# Designing an antibody against an Mrr domain protein

The target is a type IV restriction endonuclease Mrr domain-containing protein from Nitrososphaerota, possibly just one domain of it. The site combines a loop rich in charged residues with a neighbouring, more hydrophobic patch of strand and helix.

Target sequence: MDSSISIPDEHKGLVRKLMEHFESMGLIVTCACSGYVDCEKVKIFEPDVRARDVNQELDYIGEAKTCGNINNQYTKQQFQEFANKVMTSGKSIGKDVPFYIIISKGCESELHQVLIELGLENRKNIHII

Starting antibody Fv: VH: QVQLLESGAELARPGASVKLSCKASGYDFTDFYMQWVRQRPGQGLEWIGAIYPYDGDARYSQKFKGKATLTADTSSSTASMQLSSLASEDSAVYYCARSGPALEYWGQGTSVTVSS VL: DIQMTQSPSSLSASLGGKVTITCKANQDIINLLAWYQHKPGKGPRLLIYYASYLKSGISSRFSGSGSGRDYSFSISNLEPEDAATYYCLQHYRRPVTFGGGTKLEIK

The two are predicted to dock like this:
Amino acid sequence: MDSSISIPDEHKGLVRKLMEHFESMGLIVTCACSGYVDCEKVKIFEPDVRARDVNQELDYIGEAKTCGNINNQYTKQQFQEFANKVMTSGKSIGKDVPFYIIISKGCESELHQVLIELGLENRKNIHII
Amino acid sequence: QVQLLESGAELARPGASVKLSCKASGYDFTDFYMQWVRQRPGQGLEWIGAIYPYDGDARYSQKFKGKATLTADTSSSTASMQLSSLASEDSAVYYCARSGPALEYWGQGTSVTVSS
Amino acid sequence: DIQMTQSPSSLSASLGGKVTITCKANQDIINLLAWYQHKPGKGPRLLIYYASYLKSGISSRFSGSGSGRDYSFSISNLEPEDAATYYCLQHYRRPVTFGGGTKLEIK
């Protein structure tokens, strides 16, 4: 980890990569913590990015975590709620909302262990990038 | 089918307060922001604020801070807006609207008339 | 705040015709623009979102286009029930802001 990079700057960089990933999939990014309108929450948790497949009317949510912010109670609750979100309207009603996670380089094992602890390691709607 | 039913017309004197309600049905009330918009006579539409009913997190246009207070009652699926210290310029039609792509579903509007 | 300039403020058109309404933002809104129909005594009705996407259940006679700061909305094959006031809305940044409206009369 480069000690000259603050956590807020590293997080912003991860959010930008997440937005670019959604755009590369042909999705429209509808909100983000980088100056867009605020994202609609899942319970009390506001995703870092939301995007939409307009033709399917299917929402996507994305969350960025730096290494120091993966293994804590807030993140565990957040991941559980995001992983369990289903569409409640539109022609994709009842489908799982795809949940994309991006993390800082070097903490992949920590993320995997948290997902195992939460029982989420085999969820098809979770995507790590 | 999403429906938003707003409360009836209000007549108030300057300095009074009124509370407008918006009852939602046809969707999970806690999953979406409820937005509030007004239209003064002969004028366009103006955003007031939004509330997230799950946790009561309310956000306001700077112009309406101190004027409007947003609340939500999840047991009755009802969003409310209180307008305080009413003045003649607060006479308008007030709409609630559920978020989606943009402001997706709207109530029919509540007329508020402030006169001496 | 993002300012939306909508033109024209009013217009008249014949049944079966076509009209076009425009909105211009004072900054790029990256296609996060919606179009509404508003009739007296009713709430606005969403027609188009993300600049060009037709809401489910809305007639394909309505269409939208544009990018950046410049957006257009059209109604083809005009019907009597299209008489209404039309608004654009930017939903890119808070506060979300509306155009000044266009009153359409069918003659």

HC and LC mark the binder's heavy and light chain residues, numbered sequentially along each chain; residues without a prefix belong to the target. All structures and binding effects are computational predictions, with no experimental measurements behind them. Each round modifies the parent sequence, the best design so far.

## Round 1

HC D31 forms a salt bridge with K85, while HC D55 pairs with K41 and rests against I44. Would the HC D31->S + HC D55->R variant bind more weakly than the parent sequence, or more strongly?

Result: Much more weakly, by prediction, so both substitutions are dropped. No reliable complex emerges. Both salt bridges are presumably lost, and arginine may repel K41, but the effects cannot be separated.

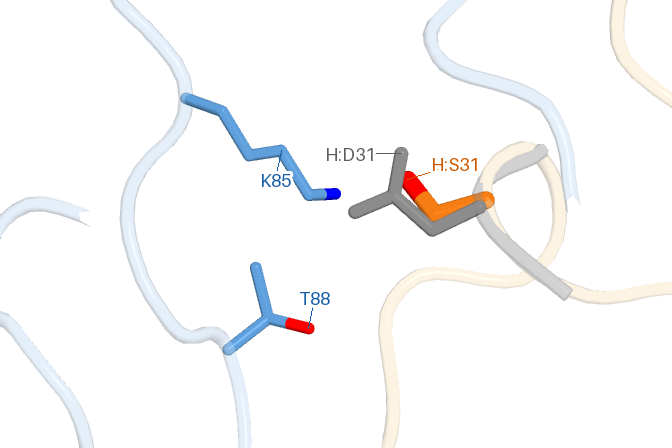
HC D31->S near K85 and T88, with the old side chain gray, the new one orange and target residues blue. Here and below, any dashes link polar atoms that lie close in one sampled model; some don't hold up in repeat predictions, and the text doesn't count them.

## Round 2

HC F32 grazes E40, T88 and S89. Is binding lost with HC F32->R?

Result: Yes, predicted binding declines, and the parent sequence stays. Arginine might seem a natural partner for E40, but there is no dependable structure to explain the decline.

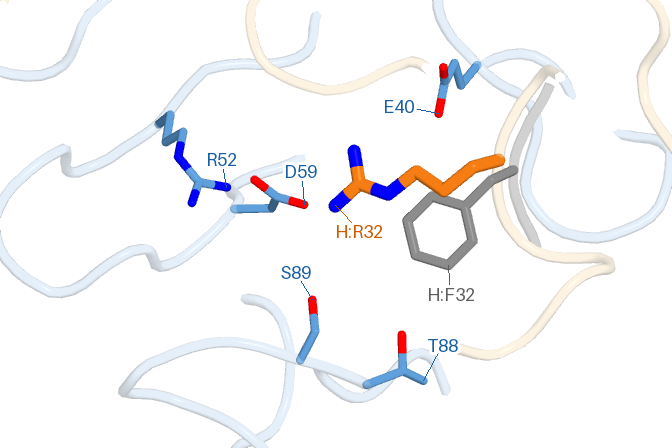
HC F32->R with E40, R52, D59, T88 and S89.

## Round 3

LC R94 lies against D38 and forms a salt bridge with it. Does the LC R94->A variant gain or lose affinity?

Result: It loses a great deal of predicted affinity and is set aside. Its placement is uncertain, but alanine is short and uncharged, so losing the pairing with D38 is the likely cause.

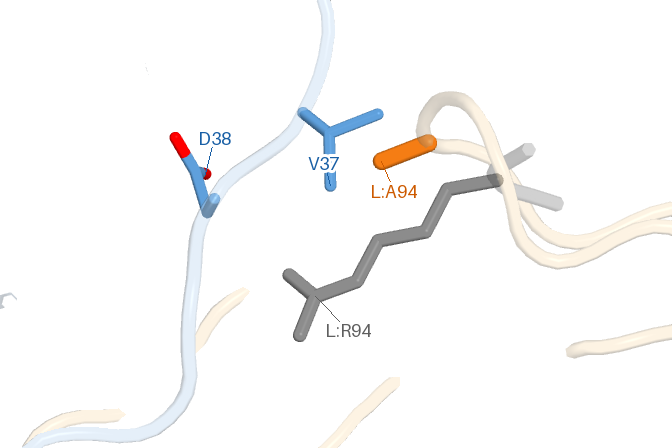
LC R94->A beside V37 and D38.

## Round 4

LC H91 makes only glancing contact with V37. Would LC H91->V weaken binding or strengthen it?

Result: Strengthen it, the prediction says, and this variant becomes the parent sequence. Valine also just brushes V37, and LC R94 loses its packing against D38, so the contacts do not explain the gain.

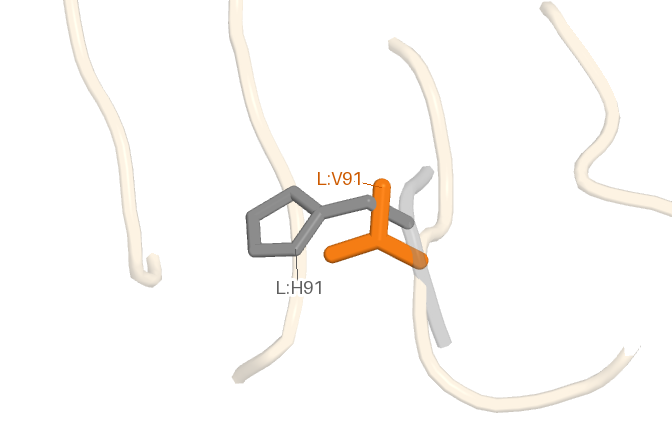
LC H91->V, with no target residue close enough to draw.

## Round 5

LC L33 has no lasting target contact. LC Y92 leans on Y36 and shares a backbone hydrogen bond with V37. Is binding lost with LC L33->V + LC Y92->F?

Result: No, predicted binding is roughly preserved, and the parent sequence is retained. Valine stays off the target and phenylalanine keeps the tyrosine's contacts, suggesting that this hydroxyl is dispensable.

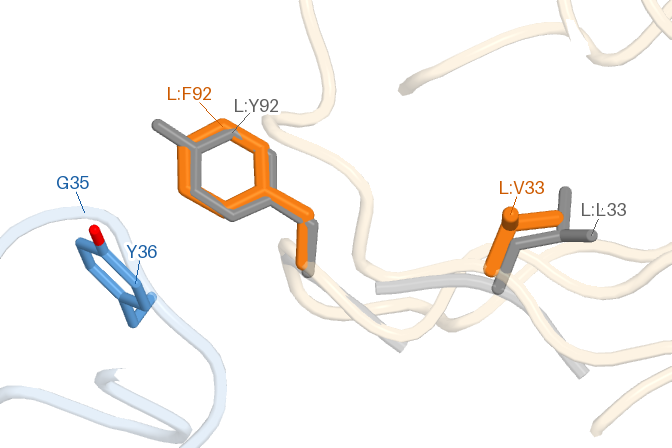
LC L33->V + LC Y92->F with G35 and Y36.

## Round 6

HC D28 makes no consistent contact, and HC F32 lightly touches E40 and T88. Does HC D28->T + HC F32->R gain or lose affinity?

Result: It gains predicted affinity, and both substitutions carry forward. HC R32 forms a salt bridge with E40, while HC T28 remains out of contact. HC Y33 adds packing on D38 and a hydrogen bond to the C39 backbone, and HC D55 settles against K41. Meanwhile, HC D31 loses its bridge to K85, and LC I30 and LC L32 stop packing on Y36.

The same arginine fares worse in round 2, so any benefit seems to depend on context: HC T28, LC V91 or both.

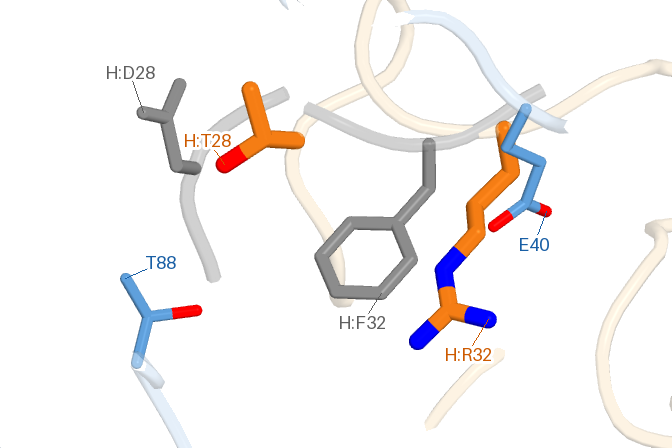
HC D28->T + HC F32->R with E40 and T88.

## Round 7

HC Y54 rests on K43 and I44. LC R94 packs and pairs with D38 and hydrogen-bonds to the G35 and Y36 backbones. Would HC Y54->F + LC R94->N bind more weakly or more strongly?

Result: Far more weakly, as computed, so neither is kept. Phenylalanine preserves the packing, but asparagine only skims V37 and D38. Elsewhere, contacts are both gained and lost. The missing salt bridge is a plausible cause, echoing round 3, though removing the tyrosine hydroxyl may also matter.

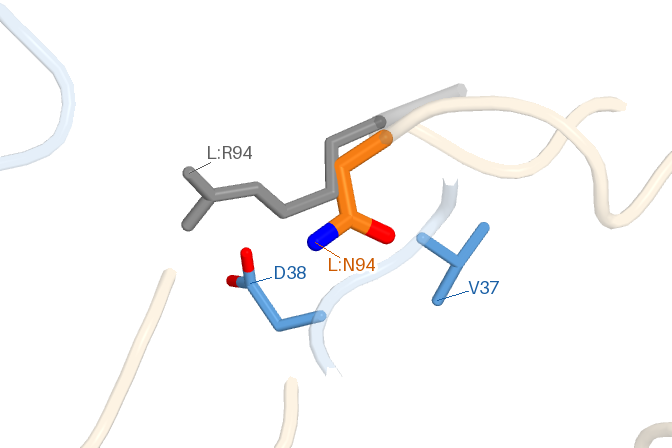
LC R94->N near V37 and D38, with the old binder laid onto the new pose.

## Round 8

LC Y53 sits against V54 in a target helix. Is binding lost with LC Y53->M?

Result: Yes, predicted binding falls steeply, and tyrosine stays. The variant has no well-defined binding arrangement. Flexible methionine may cover this hydrophobic spot less well than a flat, rigid ring.

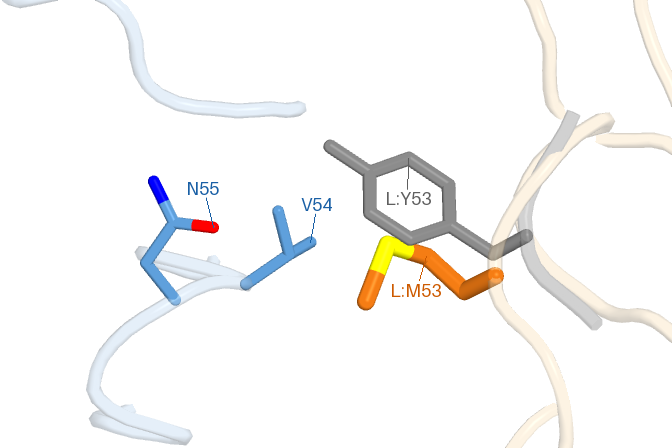
LC Y53->M beside V54 and N55.

## Round 9

LC L32 now contacts V29, while LC Y92 packs on Y36 and bonds through its backbone to V37. Does LC L32->H + LC Y92->R gain or lose affinity?

Result: Neither; predicted affinity is about unchanged, and the parent sequence stands. Histidine hydrogen-bonds to the V29 backbone. Arginine reproduces the tyrosine's contacts, probably because its long side chain can lie along Y36 and a backbone bond needs no ring.

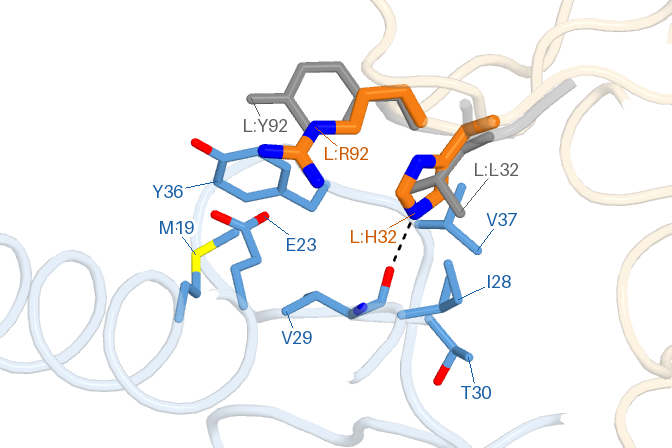
LC L32->H + LC Y92->R with target residues including V29, Y36 and V37.

## Round 10

LC Y53 covers V54, and LC V91 brushes T30 and V37. Would LC Y53->K + LC V91->H bind more weakly than the parent sequence, or more strongly?

Result: Far more weakly, in the prediction, and the pair is discarded. No trustworthy structure is available. Charged lysine probably suits V54 poorly, but histidine also reverses the favorable substitution of round 4, so either could contribute.

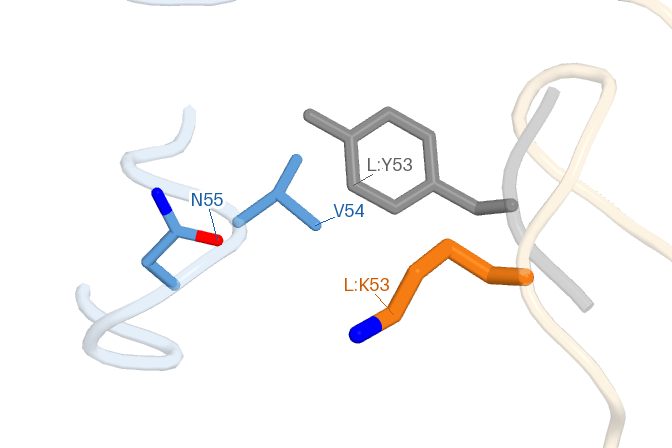
LC Y53->K beside V54 and N55.

## Round 11

HC Y52 packs against K41 and hydrogen-bonds to its backbone. Is binding lost with HC Y52->L?

Result: Yes, computed binding declines sharply, and leucine is rejected. The complex cannot be modelled with confidence. Leucine has neither a broad ring nor a side-chain hydrogen-bond donor, which may account for the loss.

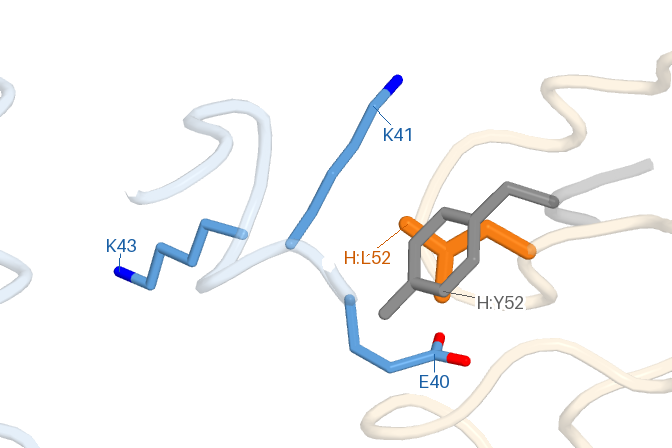
HC Y52->L with E40, K41 and K43.

## Round 12

HC Y52 still holds K41 through packing and a hydrogen bond. Does HC Y52->W gain or lose affinity?

Result: It gains predicted affinity and becomes the parent sequence. Tryptophan spreads over E40 and K41 and hydrogen-bonds to the K43 backbone. Its larger ring, which carries an NH donor, plausibly supplies what leucine lacks.

Further away, LC I30 gains packing on Y36, LC Y49 on V54 and LC Y53 on I28. HC D55 loses its packing on K41, and LC R93 its hydrogen bond to Y36.

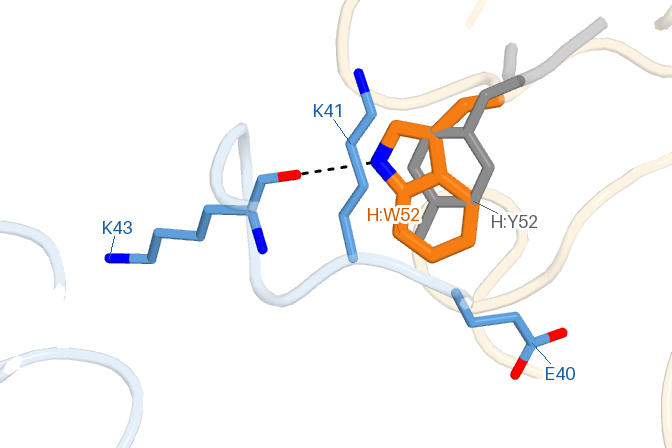
HC Y52->W with E40, K41 and K43.

## Round 13

HC W52 engages E40, K41 and the K43 backbone, while HC Y54 lies on K43 and I44. Would HC W52->Y + HC Y54->F weaken binding or strengthen it?

Result: Weaken it greatly, by prediction, so the parent sequence holds. Both rings keep their packing, but the K43 hydrogen bond disappears, as does the LC packing gained in round 12. Giving up tryptophan probably explains part of the drop. Phenylalanine may add to it, though it is never tried alone against its parent sequence.

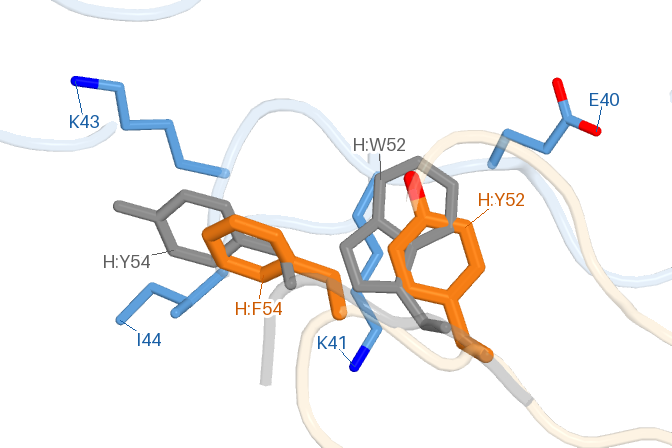
HC W52->Y + HC Y54->F with E40, K41, K43 and I44.

## Round 14

LC L32 rests on Y36 in this parent sequence, and LC V91 grazes T30 and V37. Is binding lost with LC L32->A + LC V91->I?

Result: No, predicted binding is about the same, and neither substitution is adopted. Alanine makes no steady contact, and isoleucine only brushes V37. New packing of LC R93 on Y36 and HC D55 on I44 may offset the losses, which include LC I30 on Y36 and LC Y50 on V54.

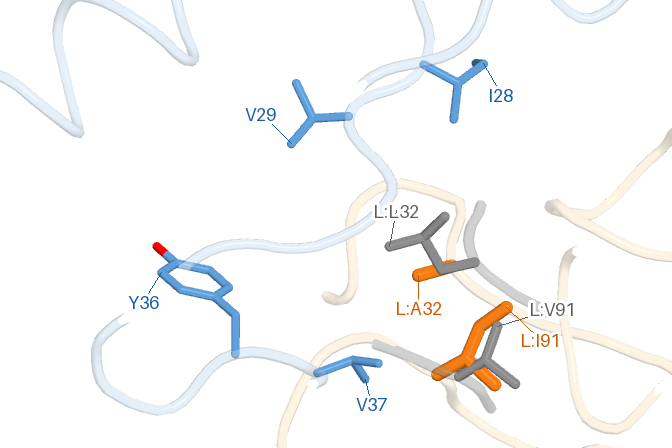
LC L32->A + LC V91->I with I28, V29, Y36 and V37.

## What the target wants

The best design comes from round 12 and carries HC D28->T + HC F32->R + HC Y52->W + LC H91->V. It is predicted to bind far better than the starting antibody, with a confidently modelled interface.

Final design: VH: QVQLLESGAELARPGASVKLSCKASGYTFTDRYMQWVRQRPGQGLEWIGAIWPYDGDARYSQKFKGKATLTADTSSSTASMQLSSLASEDSAVYYCARSGPALEYWGQGTSVTVSS VL: DIQMTQSPSSLSASLGGKVTITCKANQDIINLLAWYQHKPGKGPRLLIYYASYLKSGISSRFSGSGSGRDYSFSISNLEPEDAATYYCLQVYRRPVTFGGGTKLEIK

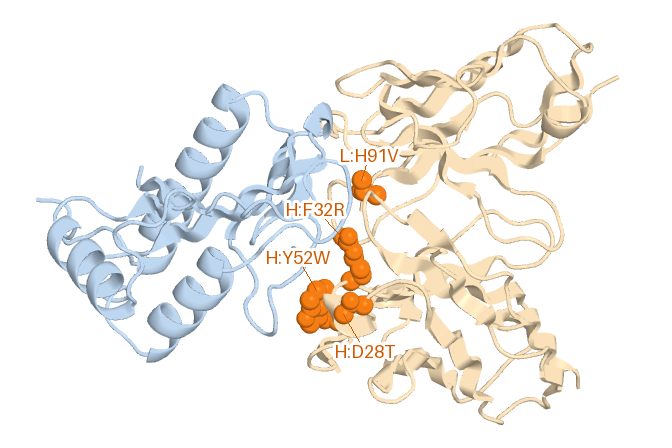
The final complex, with the target pale blue, the binder pale orange and side chains that differ from the start as orange spheres.

Along the charged loop, the predictions favor complementary charges: LC R94 at D38, HC R59 at D38 and E46, and HC D55 and HC D57 at K41. HC R32 pairs with E40, although it appears in an improvement only alongside HC T28 and LC V91.

They also favor aromatic side chains. At HC position 52, tryptophan outperforms tyrosine and leucine falls far behind, suggesting a need for a broad ring that can donate a hydrogen bond. HC Y33 and HC Y54 cover more of the loop, while LC Y49, LC Y50 and LC Y53 cover the patch around I28 and V54. Valine is preferred to histidine at LC position 91, for no evident structural reason. LC positions 32 and 92 tolerate the paired substitutions tried.

The predictions argue against replacing LC R94 with a short neutral residue or removing the ring at HC position 52 or LC position 53. Reversing the charge of HC D55 and removing the hydroxyl of HC Y54 also look risky, though that evidence comes only from combined substitutions.